# Reading a Minibinder Interface on a DUF2625 Family Protein

## The starting design

The target is a DUF2625 family protein from Campylobacter concisus, and the binder is an 88-residue helical minibinder. Structures and binding changes alike are computed, by a model that scores predicted interfaces; nothing here is measured.

Target sequence: ASDGYKRQVIDGGWLRLLGSGGEQMKRGIYSFNLGKSFSEAGQMPSYLLVADDVLGGFFAVNGGTFGGKAGNVFYYAPDSGKWEDTQLGYSQFLYWALSGDISKFYELYRWDGWREDVRDFNLDKVMFTLPPLLWQDADVRLRLKDMKKDGIGIDEYFVSLFKGE

Starting binder sequence: MEELLKLFDSITDAEDIEIGMKSITDALEDILSKENKTDEDKKELRELIRLYVKFKRKYDRLVSDGERHKKRKERKEERRERIKSLLN

Predicted complex (target, then binder):
Amino acid sequence: ASDGYKRQVIDGGWLRLLGSGGEQMKRGIYSFNLGKSFSEAGQMPSYLLVADDVLGGFFAVNGGTFGGKAGNVFYYAPDSGKWEDTQLGYSQFLYWALSGDISKFYELYRWDGWREDVRDFNLDKVMFTLPPLLWQDADVRLRLKDMKKDGIGIDEYFVSLFKGE
Amino acid sequence: MEELLKLFDSITDAEDIEIGMKSITDALEDILSKENKTDEDKKELRELIRLYVKFKRKYDRLVSDGERHKKRKERKEERRERIKSLLN
């Protein structure tokens, strides 16, 4: 019953696909979006979080929040602080993620030894770099291997970035 | 935290942003290193993260030289390449 989130883990936990299993799973689409994109069942959210990655990127289906095409998946880049249109619908996004070919997308974010670091890292946390990625330019990201990284709970991380107070 | 808020209010140039970034980073490191975070620690963590977003926003408004333009162009090209990889 608790294994749903394991089957939706890509590259050892680097990319985490939120399941549709409801409240019985620790973190899924419903439970993660509750209190974020909607506050009660039945509301029509203007975005829906569907995946996240170990460095604090998010993927969300656009319901209107991001402008652009409703129904497309948008990516929040933790180093830019911006949501960008992937040009994929949700099914296309899942197909891309589950095909196992995500390495080119993440190439510039991966450091020597990332597999070992991610393997045992808590799936409900993000590796928060010090200094934060948002203040880094492109050339600083070349030093990700050497940057200190600490875990922060993903709910706390999201709320800190996107919710006031 | 009060020192960081005072620094934010006084910032008039990009050099002060770098000072603020280091201060926020040091404060984040102190909190994140704790084994047992209290509710107050978690509140301060949230406030520090929000403050670094404010510093970033202020930095973007203050920077107007060629270094900013070059860095923005490089970031835009990187994002475009990442998006293109999804289409392959």

Three binder helices face the target. On helix 2, Met21, Thr25 and Leu32 lie along a greasy target surface that includes Leu130, Pro131 and Trp135, while Glu29 pairs with target Lys148. On helix 3, Arg46 pairs with target Glu156, Ile49 touches Phe128, and Tyr52 and Lys56 meet Trp135. On helix 4, Arg79 pairs with target Glu84 but also sits near the like-charged Lys82. Just beyond that helix, binder Leu86 rests against target Trp96 and Phe105.

Each design below is compared with the parent sequence, meaning the best sequence so far.

## 1. Positions 19, 25 and 56

This design carries isoleucine 19 to threonine, threonine 25 to glutamate and lysine 56 to serine. It is predicted to bind much more tightly, and all three substitutions enter the parent sequence. Residue 19 touches no target residue before or after. Glu25 keeps contact with target Pro131 but leaves Leu130, and Ser56 keeps Leu134 but leaves Trp135. The binder also settles differently, with Leu32 reaching target Ile152 and Arg68 reaching Trp135. These contacts do not show which substitution matters most.

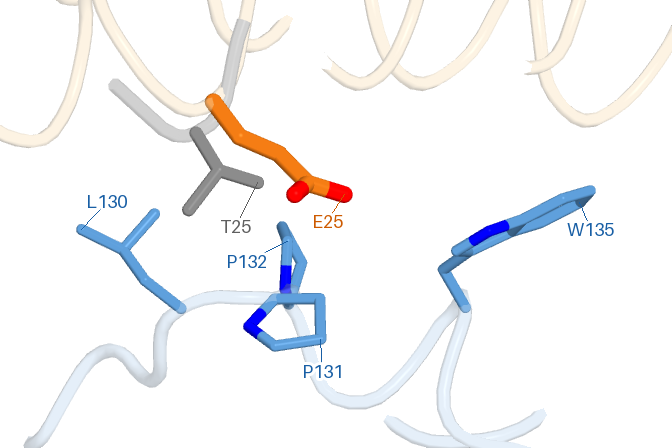
Close-up of threonine 25 to glutamate, with the old side chain gray, the new one orange and target residues Leu130, Pro131, Pro132 and Trp135 blue. In every panel, a dashed line is a polar contact in that particular model; a bond that most other predictions lack is treated as absent in the text.

## 2. Positions 50, 68, 75 and 85

The substitutions are arginine 50 to serine, arginine 68 to tyrosine, arginine 75 to asparagine and serine 85 to glycine. Together they are predicted to be strongly deleterious, so the parent sequence stands. In the parent, Arg68 hydrogen-bonds the backbone of target Leu134 and lies against Trp135, while Arg75 pairs with target Asp79. The model does not place the new residues confidently, so their contacts cannot be read. Losing three positive charges beside an acidic target residue may contribute.

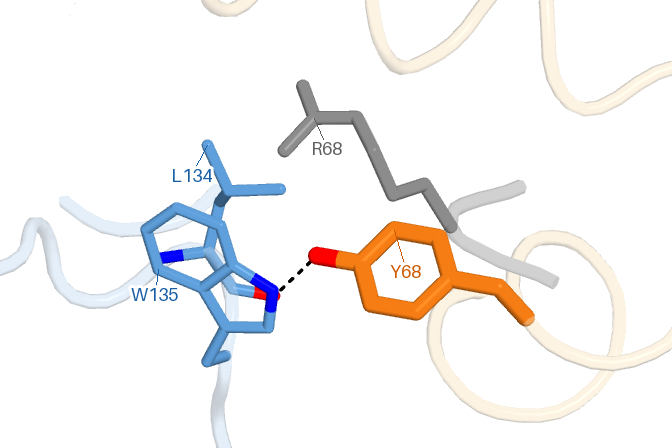
Close-up of arginine 68 to tyrosine, with target residues Leu134 and Trp135.

## 3. Positions 32, 71, 75 and 79

Here leucine 32 becomes phenylalanine, lysine 71 becomes serine, arginine 75 becomes tyrosine and arginine 79 becomes leucine. The predicted effect is strongly negative, and the parent sequence is kept. Arg79 had paired with target Asp79 and Glu84 while lying along Tyr75, Ala77 and Phe105. Leu79 keeps the greasy contacts but has no charge to offer the acids, a likely part of the loss. Tyr75 likewise gives up a salt bridge with Asp79, gaining a hydrogen bond to the backbone of Gln136.

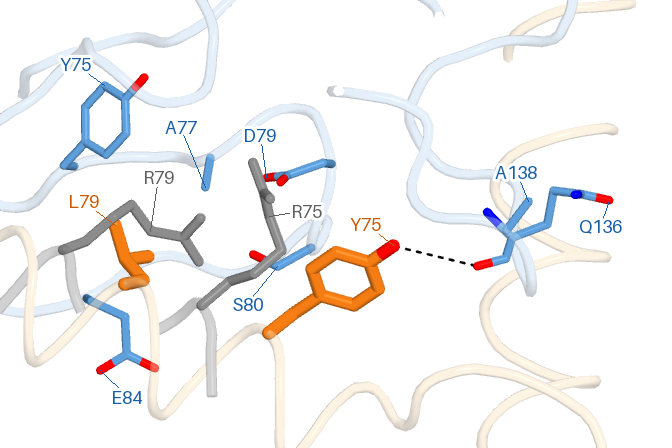
Close-up of arginine 79 to leucine and arginine 75 to tyrosine, with target residues including Tyr75, Asp79, Glu84 and Gln136.

## 4. Positions 59, 68, 72 and 79

This design combines tyrosine 59 to lysine, arginine 68 to serine, arginine 72 to isoleucine and arginine 79 to asparagine. It is predicted to bind far more weakly, leaving the parent sequence unchanged. Lys59, Ser68 and Ile72 all lose their target contacts, including those of Tyr59 and Arg68 with Trp135. Asn79 makes only marginal contact where arginine held two acids. A short, neutral side chain probably cannot replace that reach and charge, though the four substitutions are not separated.

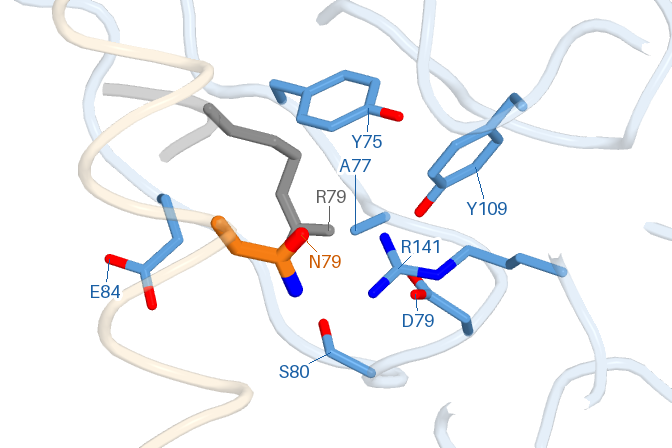
Close-up of arginine 79 to asparagine, with target residues including Tyr75, Asp79, Glu84 and Tyr109.

## 5. Positions 52, 68, 71 and 75

The substitutions are tyrosine 52 to aspartate, arginine 68 to isoleucine, lysine 71 to tryptophan and arginine 75 to glutamate. The combination is predicted to be very harmful, and the parent sequence remains. Asp52 still touches target Pro132 and hydrogen-bonds Trp135, but the aromatic contact with Trp135 is gone. Trp71 finds Trp135 instead, while Ile68 and Glu75 touch nothing steadily. Glutamate 75 cannot form arginine's salt bridge with target Asp79, since both are acids, which is one plausible cost.

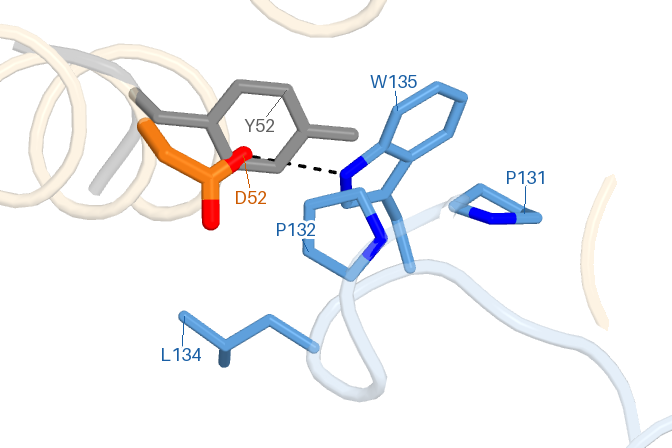
Close-up of tyrosine 52 to aspartate, with target residues Pro131, Pro132, Leu134 and Trp135.

## 6. Positions 34, 76 and 79

Lysine 34 to arginine, lysine 76 to arginine and arginine 79 to isoleucine are made together. Predicted binding weakens greatly, so none is carried forward. Residue 34 has no target contact either way. Arg76 gains a salt bridge with target Glu84 and a hydrogen bond to Tyr109, taking over some of what Arg79 did. Ile79 meets only Lys104 and Phe105. The new arginine apparently does not make up for the lost one, perhaps because the pairing with Asp79 from position 79 is gone.

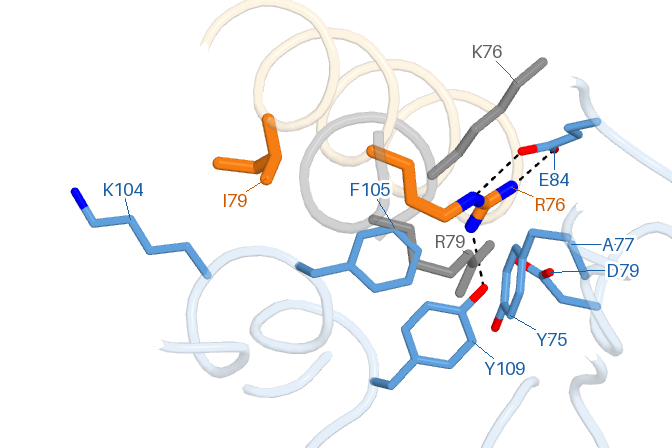
Close-up of arginine 79 to isoleucine and lysine 76 to arginine, the old binder laid onto the new pose, with target residues including Asp79, Glu84 and Phe105.

## 7. Positions 21, 46 and 85

This design has methionine 21 to alanine, arginine 46 to glutamate and serine 85 to threonine. It is predicted to bind more weakly, and the parent sequence stays in place. Ala21 still touches target Trp135, and residue 85 had little contact to lose. At position 46, a salt bridge with target Glu156 becomes two acids side by side. That repulsion is a reasonable suspect, though the other substitutions are not ruled out.

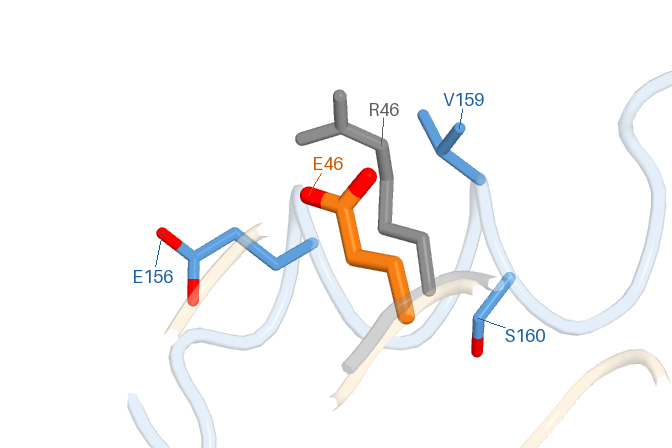
Close-up of arginine 46 to glutamate, with target residues Glu156, Val159 and Ser160.

## 8. Positions 21, 42, 52 and 83

Methionine 21 to glutamine, lysine 42 to glutamate, tyrosine 52 to arginine and isoleucine 83 to glutamine make up this design. The predicted effect is negative and large; the parent sequence is retained. Arg52 actually gains contacts, touching Phe128 and hydrogen-bonding the backbone of Thr129. Gln83, however, swaps contacts with target Thr86, Leu88, Trp96 and Phe105 for one hydrogen bond to the backbone of Thr86. A polar side chain probably suits that mostly greasy pocket poorly.

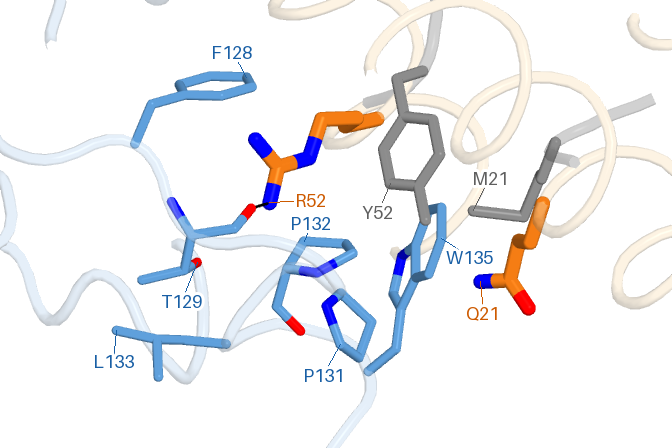
Close-up of tyrosine 52 to arginine and methionine 21 to glutamine, with target residues including Phe128, Thr129, Pro132 and Trp135.

## 9. Positions 42, 45 and 79

Lysine 42 to arginine, leucine 45 to lysine and arginine 79 to glutamate are tested together. This is predicted to be strongly deleterious, and the parent sequence holds. Residue 42 stays at the edge of target Glu156. Lys45 keeps Ile152 and adds a hydrogen bond to the backbone of Gly151. Glu79 now faces target Glu84, so attraction likely gives way to repulsion at a site where arginine had paired with two acids.

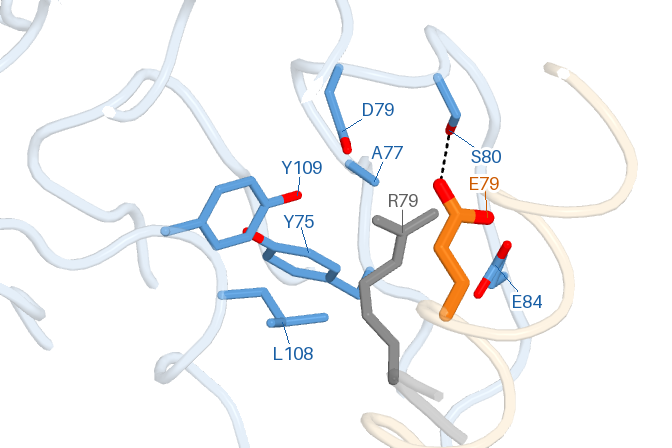
Close-up of arginine 79 to glutamate, with target residues including Tyr75, Asp79, Glu84 and Tyr109.

## 10. Positions 25, 28, 32 and 83

The four substitutions are glutamate 25 to lysine, leucine 28 to isoleucine, leucine 32 to isoleucine and isoleucine 83 to tryptophan. Binding is predicted to be much weaker, with no change to the parent sequence. Yet most direct contacts survive: Lys25 stays on target Pro131, Ile28 on Leu130, and Trp83 even adds Phe59. Ile32 does lose Ile152, and Arg50 loses Gly164. These modest shifts do not explain so large a drop.

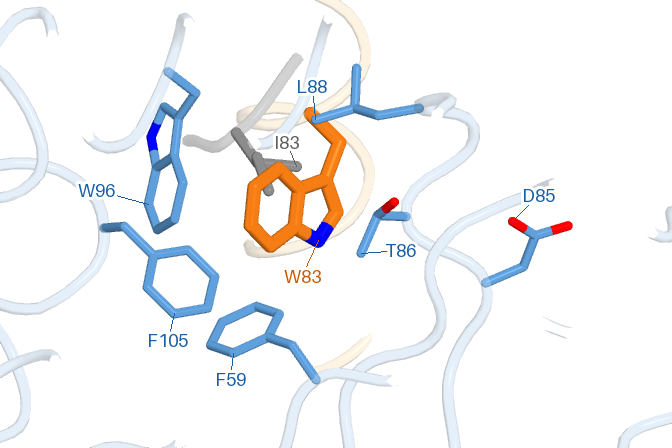
Close-up of isoleucine 83 to tryptophan, with target residues including Phe59, Leu88, Trp96 and Phe105.

## 11. Positions 32, 45 and 79

Here leucine 32 becomes phenylalanine, leucine 45 becomes glutamine and arginine 79 becomes lysine. The result is predicted to be very harmful, and the parent sequence is unchanged. Phe32 trades target Ile152 for Asp150, while Gln45 keeps Ile152. Lys79 retains the positive charge but touches only Glu84, losing Asp79, Tyr109 and the greasy neighbors. Charge alone may not be enough at this position, although the other two substitutions could share the blame.

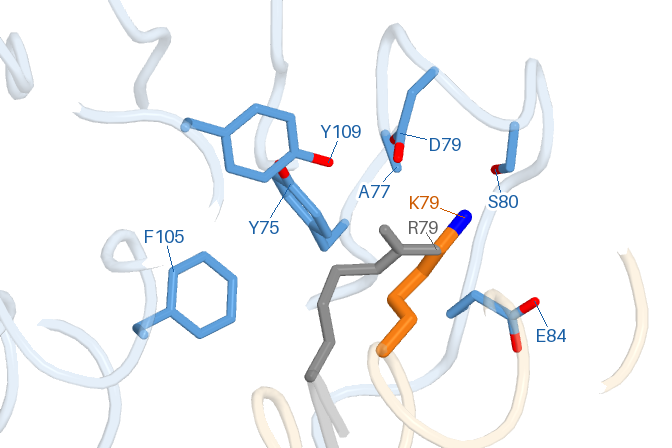
Close-up of arginine 79 to lysine, with target residues including Tyr75, Asp79, Glu84 and Phe105.

## 12. Positions 42, 53, 68 and 71

This design brings lysine 42 to arginine, valine 53 to alanine, arginine 68 to tyrosine and lysine 71 to glycine. It is predicted to bind more tightly, and all four substitutions join the parent sequence. Tyr68 leaves target Leu134 and Trp135 for Gln136, and Gly71 drops a hydrogen bond to the backbone of Asp137. Ala53 touches the target only lightly. Elsewhere, Arg50 regains a hydrogen bond to the backbone of Lys163 and Ile49 reaches Leu161. The gain belongs to the set; the direct contacts, mostly reduced, do not explain it.

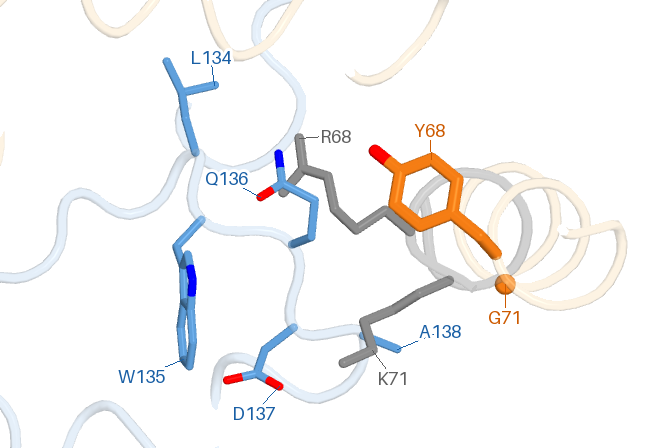
Close-up of arginine 68 to tyrosine and lysine 71 to glycine, with target residues including Leu134, Trp135, Gln136 and Asp137.

## 13. Positions 52, 72 and 83

Tyrosine 52 to isoleucine, arginine 72 to methionine and isoleucine 83 to methionine are combined. Predicted binding is weaker, so the parent sequence from design 12 persists. Ile52 and Met83 both touch more target residues than before, including Phe128 and Phe59 respectively. Met72, by contrast, cannot replace arginine's hydrogen bond to the backbone of target Asp79 and lies against Ser80. That lost polar contact may matter, but it is not isolated.

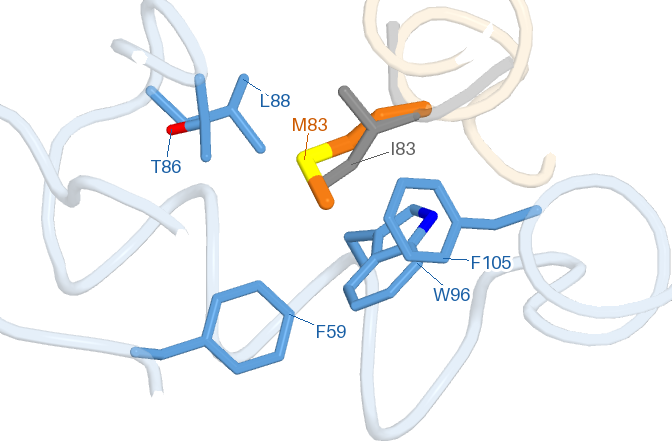
Close-up of isoleucine 83 to methionine, with target residues Phe59, Thr86, Leu88, Trp96 and Phe105.

## 14. Positions 28, 32, 50 and 79

The substitutions are leucine 28 to glutamine, leucine 32 to asparagine, arginine 50 to leucine and arginine 79 to leucine. The predicted effect is strongly negative, and nothing is carried forward. In the parent, Leu28 and Leu32 cover target Phe128, Arg50 pairs with Glu165, and Arg79 pairs with Asp79 and Glu84. The new residues have no reliable placement. Polar groups now sit where greasy ones were, and greasy ones where charges were, a mismatch that plausibly hurts.

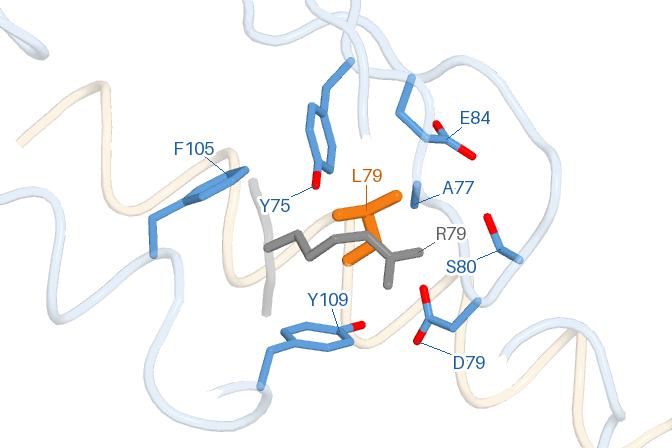
Close-up of arginine 79 to leucine, with target residues including Tyr75, Asp79, Glu84 and Phe105.

## 15. Positions 45, 50 and 84

Leucine 45 to tyrosine, arginine 50 to lysine and lysine 84 to arginine form this design. It is predicted to bind far more weakly, and the parent sequence stays. Residues 45 and 84 have only slight target contact beforehand, whereas Arg50 pairs with target Glu165 and hydrogen-bonds the backbone of Lys163. Lysine keeps the charge, but the model is unsure where any new side chain sits, so the cause remains open.

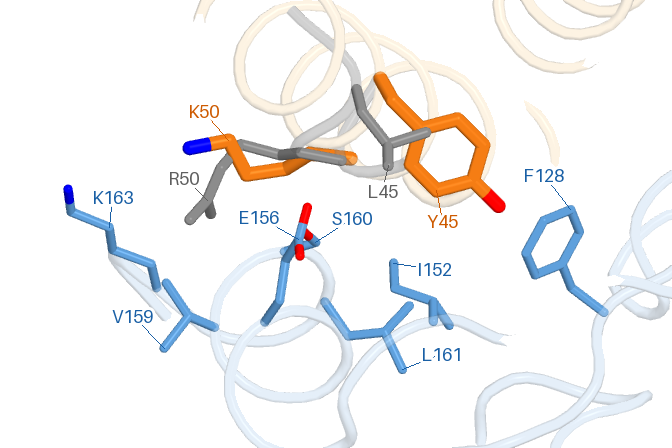
Close-up of arginine 50 to lysine and leucine 45 to tyrosine, with target residues including Phe128, Ile152, Glu156 and Lys163.

## 16. Positions 25, 79, 80 and 83

Glutamate 25 to arginine, arginine 79 to alanine, arginine 80 to lysine and isoleucine 83 to lysine are introduced together. They are predicted to be severely deleterious, leaving the parent sequence as it was. Arg25 still touches target Pro131. Ala79 barely reaches Glu84, Lys80 loses Gln87, and Lys83 leaves the pocket around Trp96 and Phe105 for Gln87. The loss of both a charged anchor and a greasy one is a likely contributor.

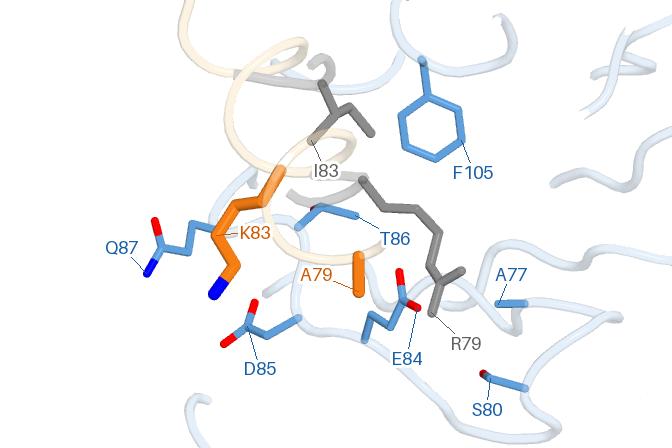
Close-up of arginine 79 to alanine and isoleucine 83 to lysine, with target residues including Glu84, Thr86, Gln87 and Phe105.

## 17. Positions 56, 68, 75 and 88

This design contains serine 56 to leucine, tyrosine 68 to alanine, arginine 75 to tyrosine and asparagine 88 to valine. The predicted loss is large, and the parent sequence is kept. Leu56 gains target Trp135, Ala68 loses Gln136, and residue 88 touches nothing in either version. Tyr75 spreads over several residues and hydrogen-bonds Asp79, but being neutral it cannot keep arginine's salt bridge there, which may be part of the cost.

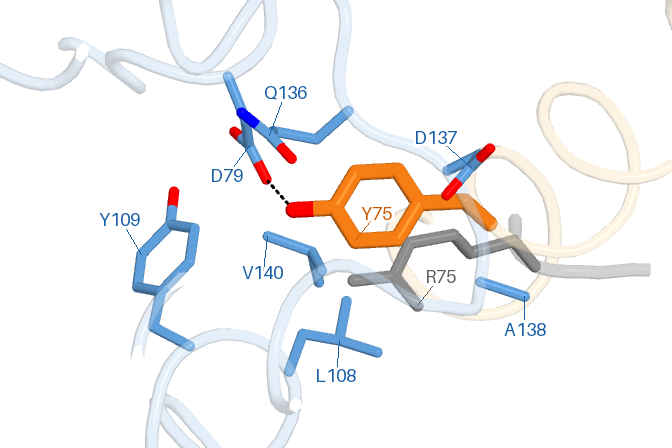
Close-up of arginine 75 to tyrosine, the old binder laid onto the new pose, with target residues including Asp79, Leu108, Gln136 and Val140.

## 18. Positions 50, 59, 80 and 86

The substitutions are arginine 50 to proline, tyrosine 59 to histidine, arginine 80 to lysine and leucine 86 to phenylalanine. Together they are predicted to be highly harmful, so the parent sequence again stands. Phe86 gains target Thr86, Leu88 and Phe105, but His59 loses Gln136 and Lys80 loses Gln87. Pro50 gives up the salt bridge with Glu165. Proline also fits poorly within a helix, which could add to the damage.

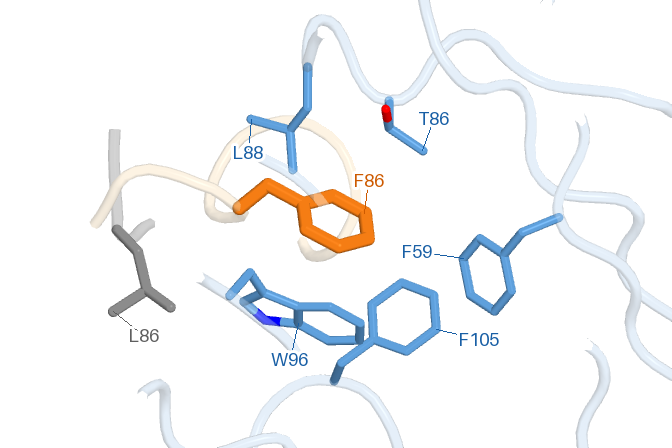
Close-up of leucine 86 to phenylalanine, the old binder laid onto the new pose, with target residues including Phe59, Leu88, Trp96 and Phe105.

## The best design

The best design is the parent sequence from design 12. It carries seven substitutions relative to the start, at positions 19, 25, 42, 53, 56, 68 and 71, and is predicted to bind far more tightly than the starting design.

Final binder sequence: MEELLKLFDSITDAEDIETGMKSIEDALEDILSKENKTDEDRKELRELIRLYAKFSRKYDRLVSDGEYHKGRKERKEERRERIKSLLN

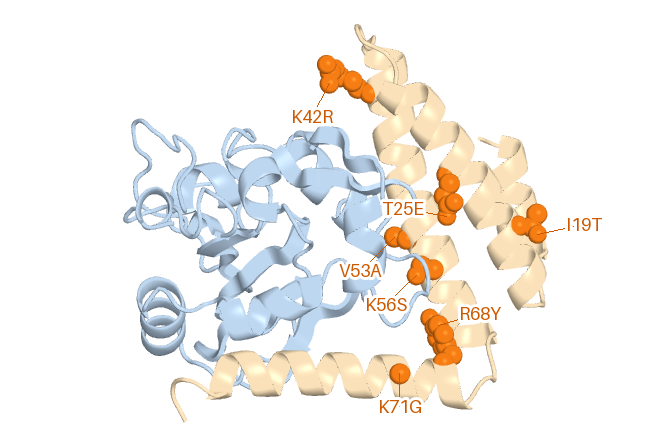
The whole final complex, with the target pale blue, the binder pale orange and the side chains that differ from the start shown as orange spheres.

## What this target wants from a binder

The predictions favor long, positively charged side chains opposite the target's acids. Arg79 is the clearest case: it spans target Asp79 and Glu84 while lying along Tyr75, Ala77 and Phe105, and every design that replaces it, even with lysine, is predicted to bind far more weakly. Arg75 near Asp79, Arg50 near Glu165 and Arg46 near Glu156 follow the same pattern. All were changed in company, so the individual costs are uncertain.

Greasy side chains are favored in two places. Leu28, Leu32 and Ile49 cover the target surface around Phe128 and Leu130, and Ile83 fills the pocket formed by Thr86, Leu88, Trp96 and Phe105. Polar replacements at 28, 32 and 83 appear only in losing sets. Larger or reshaped greasy ones at 32 and 83 do no better, so extra contact is no guarantee of a gain.

Some positions look more adjustable. Glutamate 25 and serine 56 arrive with one gain, and tyrosine 68 and glycine 71 with another, but tyrosine 68 also appears in a losing set, so its value may depend on its partners. The predictions advise against placing acids near target Asp79, Glu84 or Glu156, and against giving up the arginines for greasy contact alone.